A phenylalanine, with its large, flat, nonpolar ring, is the most distinctive residue of this site on bacterial glutaredoxin. It sits on a helix among hydrophobic and basic side chains, next to a loop bearing arginine, serine and cysteine.

Target sequence: MRQAEVVVYLSRSCFYCIRAKHLLHNKGVSYASIIVDSDPALWDEMEARSGRSTVPQIFIDKHPIGGFSDMAELDRQGLLNPLLFPTTD

Starting minibinder, 66 residues long: GKLTLKELREAREKYRGNPREFIYYMASKGFEPYREAAAMLDEGEEDFAEFFIDEMFEELEEELAQ

Co-folded model of the target and the binder:
């Protein structure tokens, strides 16, 4: 197994952004943070990739997962771990 | 919300070991993410409460130090 590439678009002072970070922290995964505060280009990038204009937005191996509630739902279904730790073969 | 950096640090030490009390204190001072935490934390979410405090405290401390 390997760890997938995880990227999170987020902003400061964002409760659900911290919820997303907490969930990923508890999975023991590394992730990159793209802080969109005061950067219209990063907001546009997030919106183009996700189809959404809110933070957080989570990408796993470049696939948009959605926001915190979407990721939490995948976790409740037992579907998040296979996405975070895919088999190499 | 408004606090001086000194007041923030004193409050953090005062409520160390009592994460929900710190969250309620900060919410009472008008800090919106803490109001959300205070309104949404269920019993038994102490691990998240500590994580939330650590993340938000660093952000606010940096902001006030400028």
């Amino acid at each position: 197994m390997r760890q997938a590439e995880v990227v999170v678009y987020l902003s400061r002072s964002c409760f659900y952004c911290i919820r997303a970070k907490h969930l990923l922290h508890n999975k023991g995964v590394s992730y990159a943070s793209i802080i969109v505060d005061s950067d219209p280009a990063l907001w546009d990038e997030m919106e183009a990739r996700s189809g959404r204009s809110t933070v957080p937005q989570i990408f796993i191996d470049k696939h948009p997962i959605g926001g915190f509630s979407d990721m939490a739902e995948l976790d409740r279904q037992g579907l998040l771990n296979p996405l975070l730790f895919p088999t190499t073969d | 919300g408004k606090l001086t950096l000194k007041e923030l640090r004193e409050a953090r030490e005062k409520y160390r070991g009592n994460p929900r009390e710190f969250i309620y204190y900060m919410a009472s001072k008008g800090f919106e993410p803490y109001r959300e935490a205070a309104a949404m934390l269920d019993e038994g979410e102490e691990d998240f409460a500590e994580f939330f405090i650590d993340e938000m405290f660093e952000e606010l401390e940096e902001e006030l130090a400028q």

The binder meets the target mainly through its helices 3 and 4. Each step makes one or more replacements in the template, meaning the best design so far, and is judged against it. All structures and effects come from computation, and none has been confirmed by experiment.

## Step 1: A37M and E55Y

Problem: What do A37M in helix 3 and E55Y in helix 4 do to binding?

Solution: They weaken predicted binding, and the template stays. Binder M37 rests against target F15, as the alanine does. Binder Y55 keeps the contact with target I18 but trades the glutamate's salt bridge to target K21 for packing and a hydrogen bond, and also bonds to the backbone of target R12. Among other shifts, binder D47 and E59 lose hydrogen bonds to target H22 and S13. The lost charge pair or crowding at position 37 could be responsible, but the replacements are not separated.

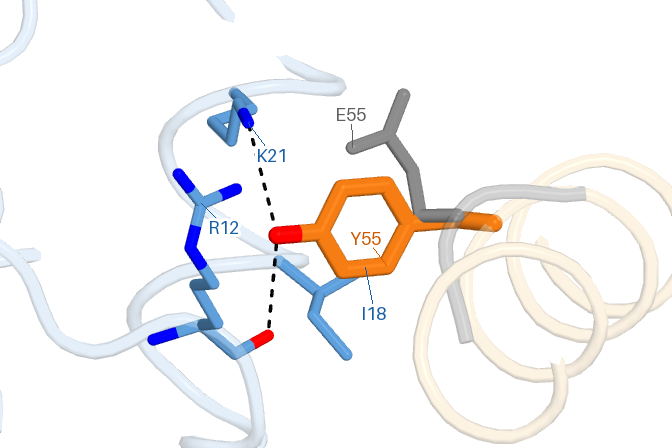
E55Y beside target R12, I18 and K21, with the old side chain gray, the new one orange and target residues blue. In every panel, a dashed line is a polar contact in that particular model; some don't hold up in repeat predictions, and the text doesn't count them.

## Step 2: E62N

Problem: How does predicted affinity change with E62N in helix 4?

Solution: Predicted affinity falls, so E62 stays. The glutamate forms a salt bridge with target R12, whereas the shorter, neutral asparagine finds no lasting partner. A negative charge facing this loop arginine appears useful.

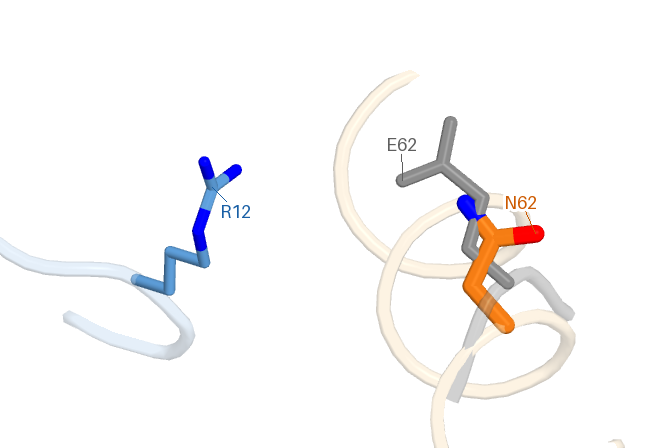
E62N shown with target R12.

## Step 3: F52M

Problem: Would the F52M variant, altered in helix 4, outcompete the template for the target?

Solution: No, it is predicted to lose, and F52 is kept. Methionine still touches target F15 and I18, but binder A37 loses target F15 and binder M40 loses target Y16. A rigid aromatic ring may support the surrounding packing better than a flexible chain does.

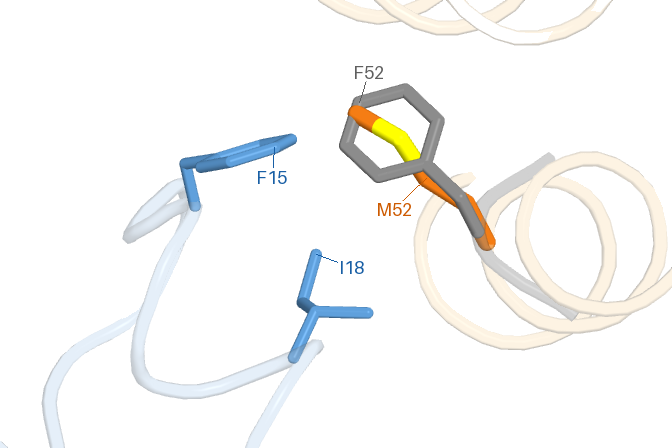
F52M shown with target F15 and I18.

## Step 4: T4S

Problem: What does T4S, in a loop near the binder's N terminus, do to binding?

Solution: It strengthens predicted binding and enters the template. The replacement removes a methyl group and keeps the hydroxyl. Neither residue has a steady contact with the target, so the contacts do not explain the gain.

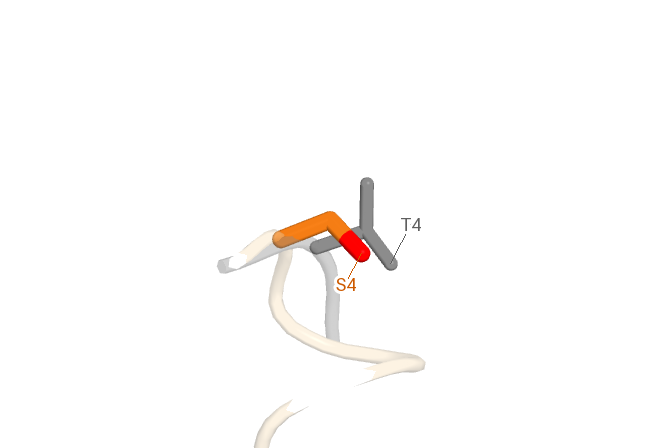
T4S, with no target residue near enough to draw.

## Step 5: A37G

Problem: What happens to predicted affinity with A37G in helix 3?

Solution: Predicted affinity falls sharply, and A37 stays. The alanine's methyl group lies against target F15, which glycine only grazes. Binder P33 and E36 also lose their packing on target S13 and F15, despite new polar contacts elsewhere. Glycine probably both leaves a gap beside the ring and loosens the helix.

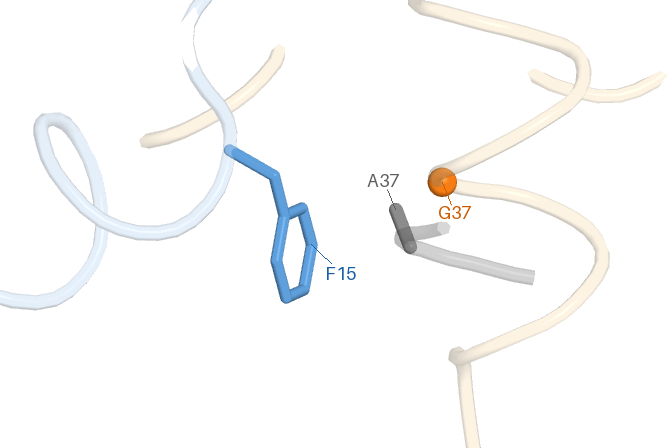
A37G shown with target F15.

## Step 6: F48V

Problem: Would a variant with F48V in helix 4 outcompete the template?

Solution: No, it is expected to lose badly and is set aside. Binder F48 spreads across target F15, I18, R19 and H22, while the valine variant cannot be placed reliably on the target. A short, branched side chain probably cannot cover the same surface, and valine is also less suited to helices.

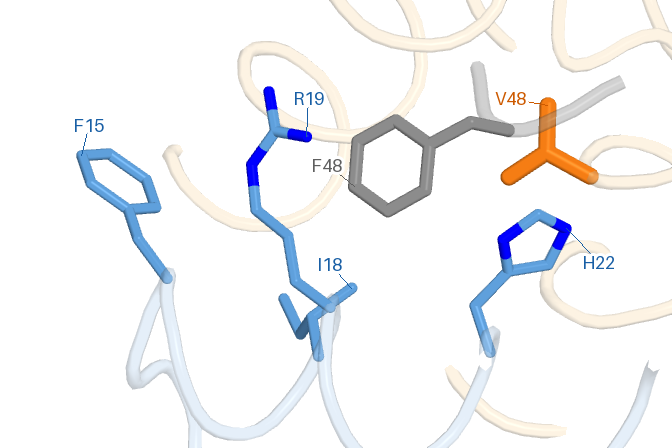
F48V shown with target F15, I18, R19 and H22.

## Step 7: M56K and E62K

Problem: What do M56K and E62K, both in helix 4, do to binding?

Solution: They greatly weaken predicted binding, and neither is kept. In the template, M56 nestles against target S13 and I18, and E62 pairs with target R12. The variant has no trustworthy bound arrangement. Placing a charge by the nonpolar isoleucine and reversing one by the arginine could both hurt, though this step cannot divide the blame.

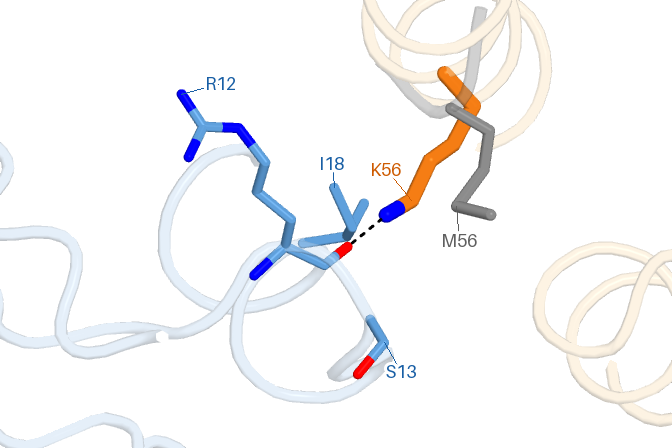
M56K shown with target R12, S13 and I18.

## Step 8: M40A

Problem: How does predicted affinity respond to M40A in helix 3?

Solution: Predicted affinity rises, and A40 joins the template. Alanine retains the methionine's contact with target F15, and binder E45, in a loop, gains a salt bridge to target R19. A small, helix-friendly side chain seems sufficient here and may leave room for that charge pair to form.

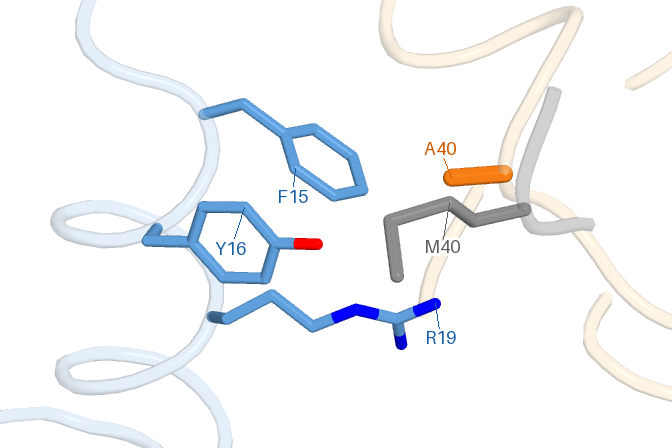
M40A shown with target F15, Y16 and R19.

## Step 9: F52L

Problem: Would a variant carrying F52L in helix 4 beat the template to the target?

Solution: No, it is predicted to lose by a wide margin, so F52 remains. Phenylalanine reaches target F15 and I18, but leucine reaches only I18, and binder A37 and A40 lose target F15 too. Together with F52M, this suggests that hydrophobicity alone is insufficient and that the ring's shape helps seat the target against helix 3.

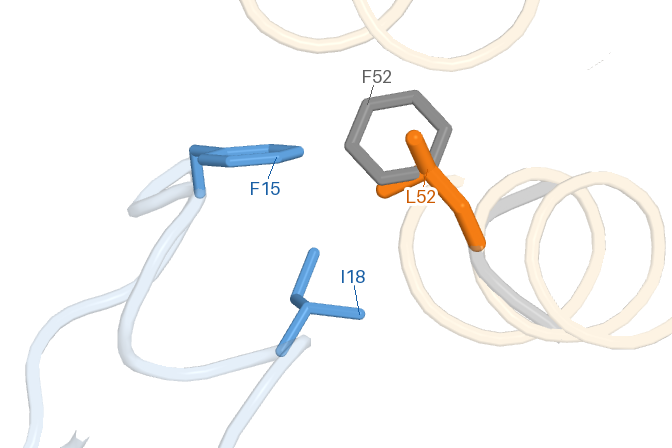
F52L shown with target F15 and I18.

## Step 10: E62K

Problem: What does E62K in helix 4 do to binding on its own?

Solution: It weakens modelled binding severely, and the template is unchanged. The salt bridge to target R12 disappears, and binder P33 and E59 lose their contacts with target S13. Neutral asparagine is harmful here and positive lysine appears more so, which fits a lost attraction compounded by repulsion from the arginine.

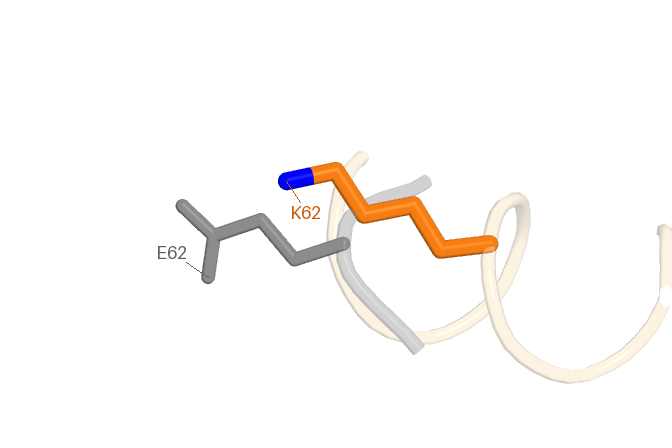
E62K, with the old binder laid onto the new pose and no target residue near enough to draw.

## Step 11: E36R and F48P

Problem: How does predicted affinity change with E36R in helix 3 and F48P in helix 4?

Solution: Predicted affinity drops steeply, and both are discarded. Binder E36 and F48 each lean on target F15, with F48 extending to target I18, R19 and H22. The variant's placement is too uncertain to show contacts. Proline removes the aromatic ring and may distort the helix, making it a likely cause, but the arginine's share is unknown.

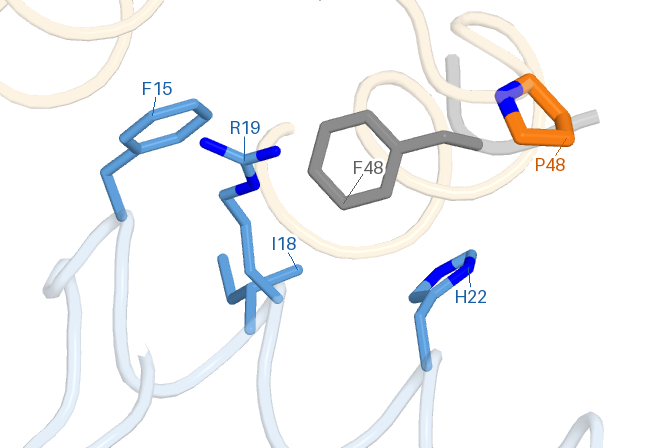
F48P shown with target F15, I18, R19 and H22.

## Step 12: E36Q

Problem: Would the E36Q variant, altered in helix 3, outcompete the template?

Solution: Plausibly not; they look evenly matched in the prediction, so E36 stays. Glutamine lies against target F15 just as glutamate does. The two have nearly the same shape, which suggests that this contact does not need the negative charge.

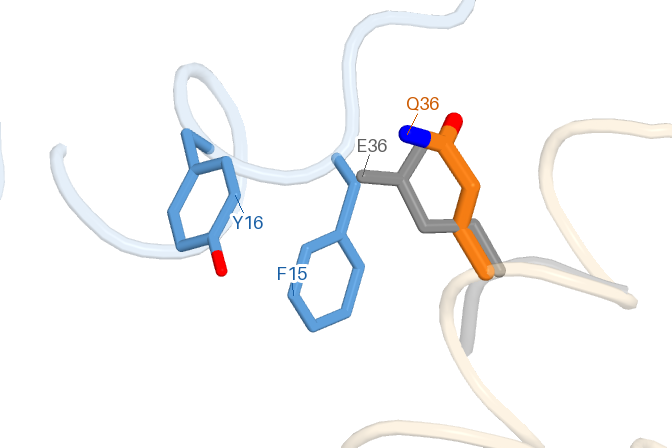
E36Q shown with target F15 and Y16.

## Step 13: K2N and P33V

Problem: What do K2N in the N-terminal loop and P33V in helix 3 do to binding?

Solution: They strengthen predicted binding, and both pass into the template. Binder position 2 has no stable target contact before or after, while V33 touches target S13 as the proline does. Valine restores a backbone NH and may fit the target loop better, but neither replacement can be credited alone.

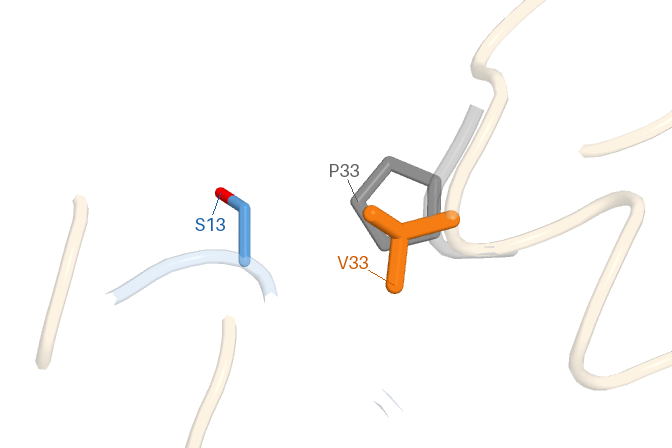
P33V shown with target S13.

## Step 14: Y34F

Problem: What change in predicted affinity follows Y34F in helix 3?

Solution: Predicted affinity rises, and F34 is carried forward. Neither ring steadily touches the target, so the contacts offer no explanation. Removing the hydroxyl might improve the binder's internal packing.

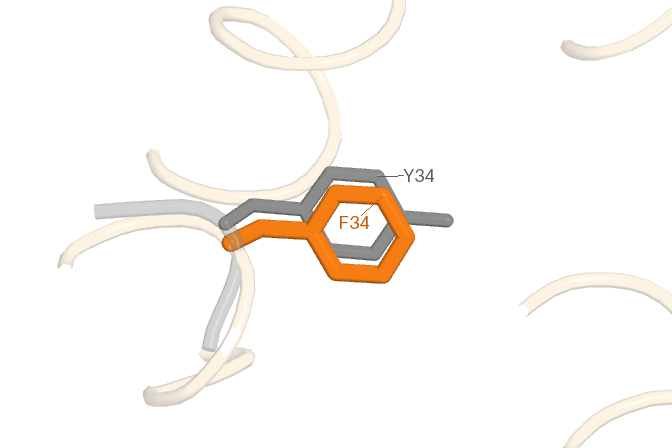
Y34F, with no target residue close enough to appear.

## Step 15: F48M and E59D

Problem: Would a variant with F48M and E59D, both in helix 4, outcompete the template?

Solution: No, it is expected to lose heavily, and the template stands. Binder M48 keeps the ring's contacts with target F15 and R19 and adds target H22, but binder A40 loses target F15. Binder D59 still bonds to the backbone of target S13 and exchanges a backbone hydrogen bond with target R12 for a salt bridge. Binder E63 gains a hydrogen bond to target S13. New contacts need not mean a better fit: the missing ring, the shorter acid or both may outweigh them.

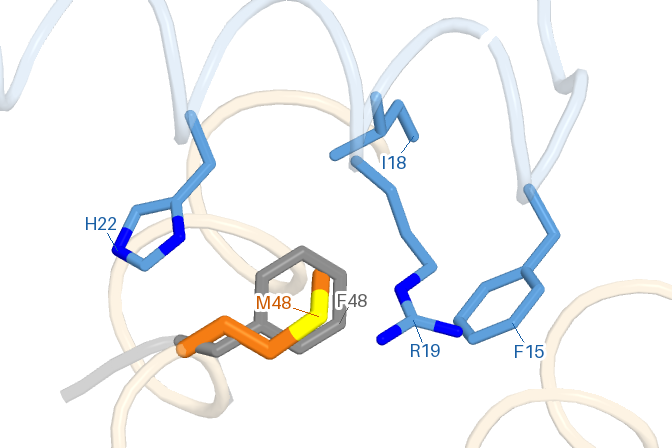
F48M shown with target F15, I18, R19 and H22.

## Step 16: D47H and E59D

Problem: What do D47H and E59D in helix 4 do to binding?

Solution: They weaken predicted binding and are not adopted. Binder position 47 only brushes target H22 with either side chain. Binder D59 forms a salt bridge with target R12 but gives up the glutamate's packing there and its hydrogen bonds to target R12 and S13. Aspartate may fit this loop less well, although it is never tested alone.

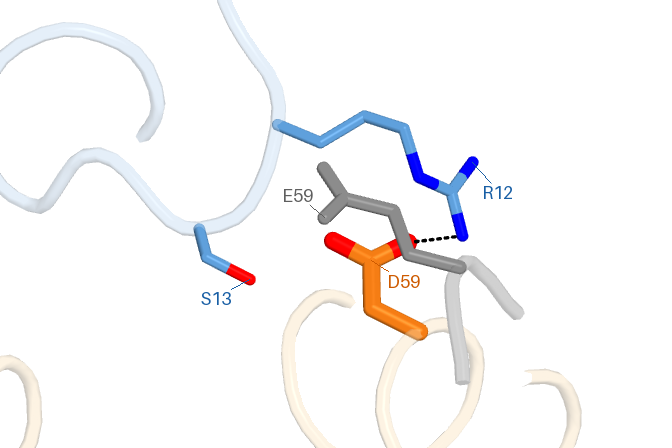
E59D shown with target R12 and S13.

## Step 17: F48Y and F51L

Problem: How does predicted affinity respond to F48Y and F51L in helix 4?

Solution: Predicted affinity falls a long way, and both phenylalanines stay. In the template, F48 covers target F15 and R19, while F51 lies across target I18, K21, H22 and H25. No dependable complex emerges for the variant. Tyrosine's hydroxyl may be hard to accommodate, or leucine may cover too little of the target helix; the pair leaves this open.

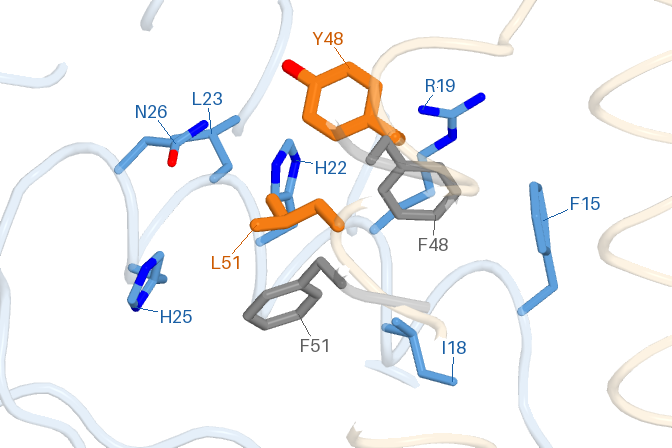
F48Y and F51L, with the variant laid onto the earlier design's pose, beside target F15, I18, R19, H22, L23, H25 and N26.

## What the target wants

The best design overall is the template from step 14, which carries K2N, T4S, P33V, Y34F and M40A. It is predicted to bind far better than the starting design, and its interface is modelled with confidence.

Final sequence: GNLSLKELREAREKYRGNPREFIYYMASKGFEVFREAAAALDEGEEDFAEFFIDEMFEELEEELAQ

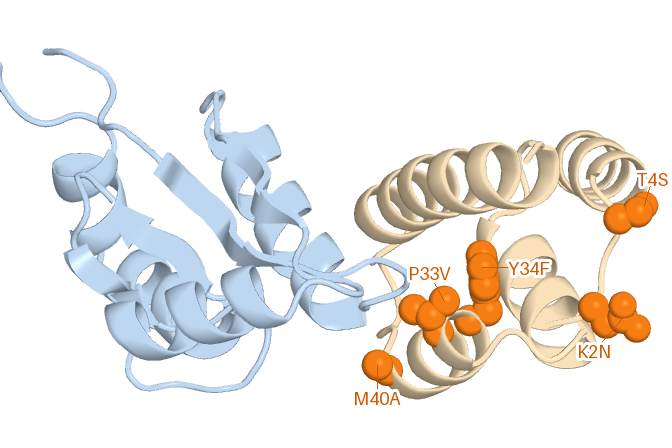
The whole final complex, with the target pale blue, the binder pale orange and side chains that differ from the start as orange spheres.

The predictions favor a nonpolar cradle around target F15 and I18. Binder helix 4 supplies phenylalanines at 48, 51 and 52, with M56 alongside. Single replacements support F48 and F52, while the evidence for F51 and M56 comes only from paired ones. On helix 3, the favored residues facing target F15 are alanines at 37 and 40 and either glutamate or glutamine at 36. In the final model, binder V33 lies against target S13, C14 and F15.

Around this core, the predictions favor acids opposite the target's basic residues. Binder E62 with target R12 is the clearest case. The final model also pairs binder E55 with target K21 and binder E45 with target R19, and sets binder E59 against target R12 and S13. Away from the interface, binder S4 and F34 are favored for reasons the contacts do not reveal.

The predictions argue against glycine at binder position 37, against swapping the rings at 48 or 52 for aliphatic side chains, and against removing or, especially, reversing the negative charge at 62.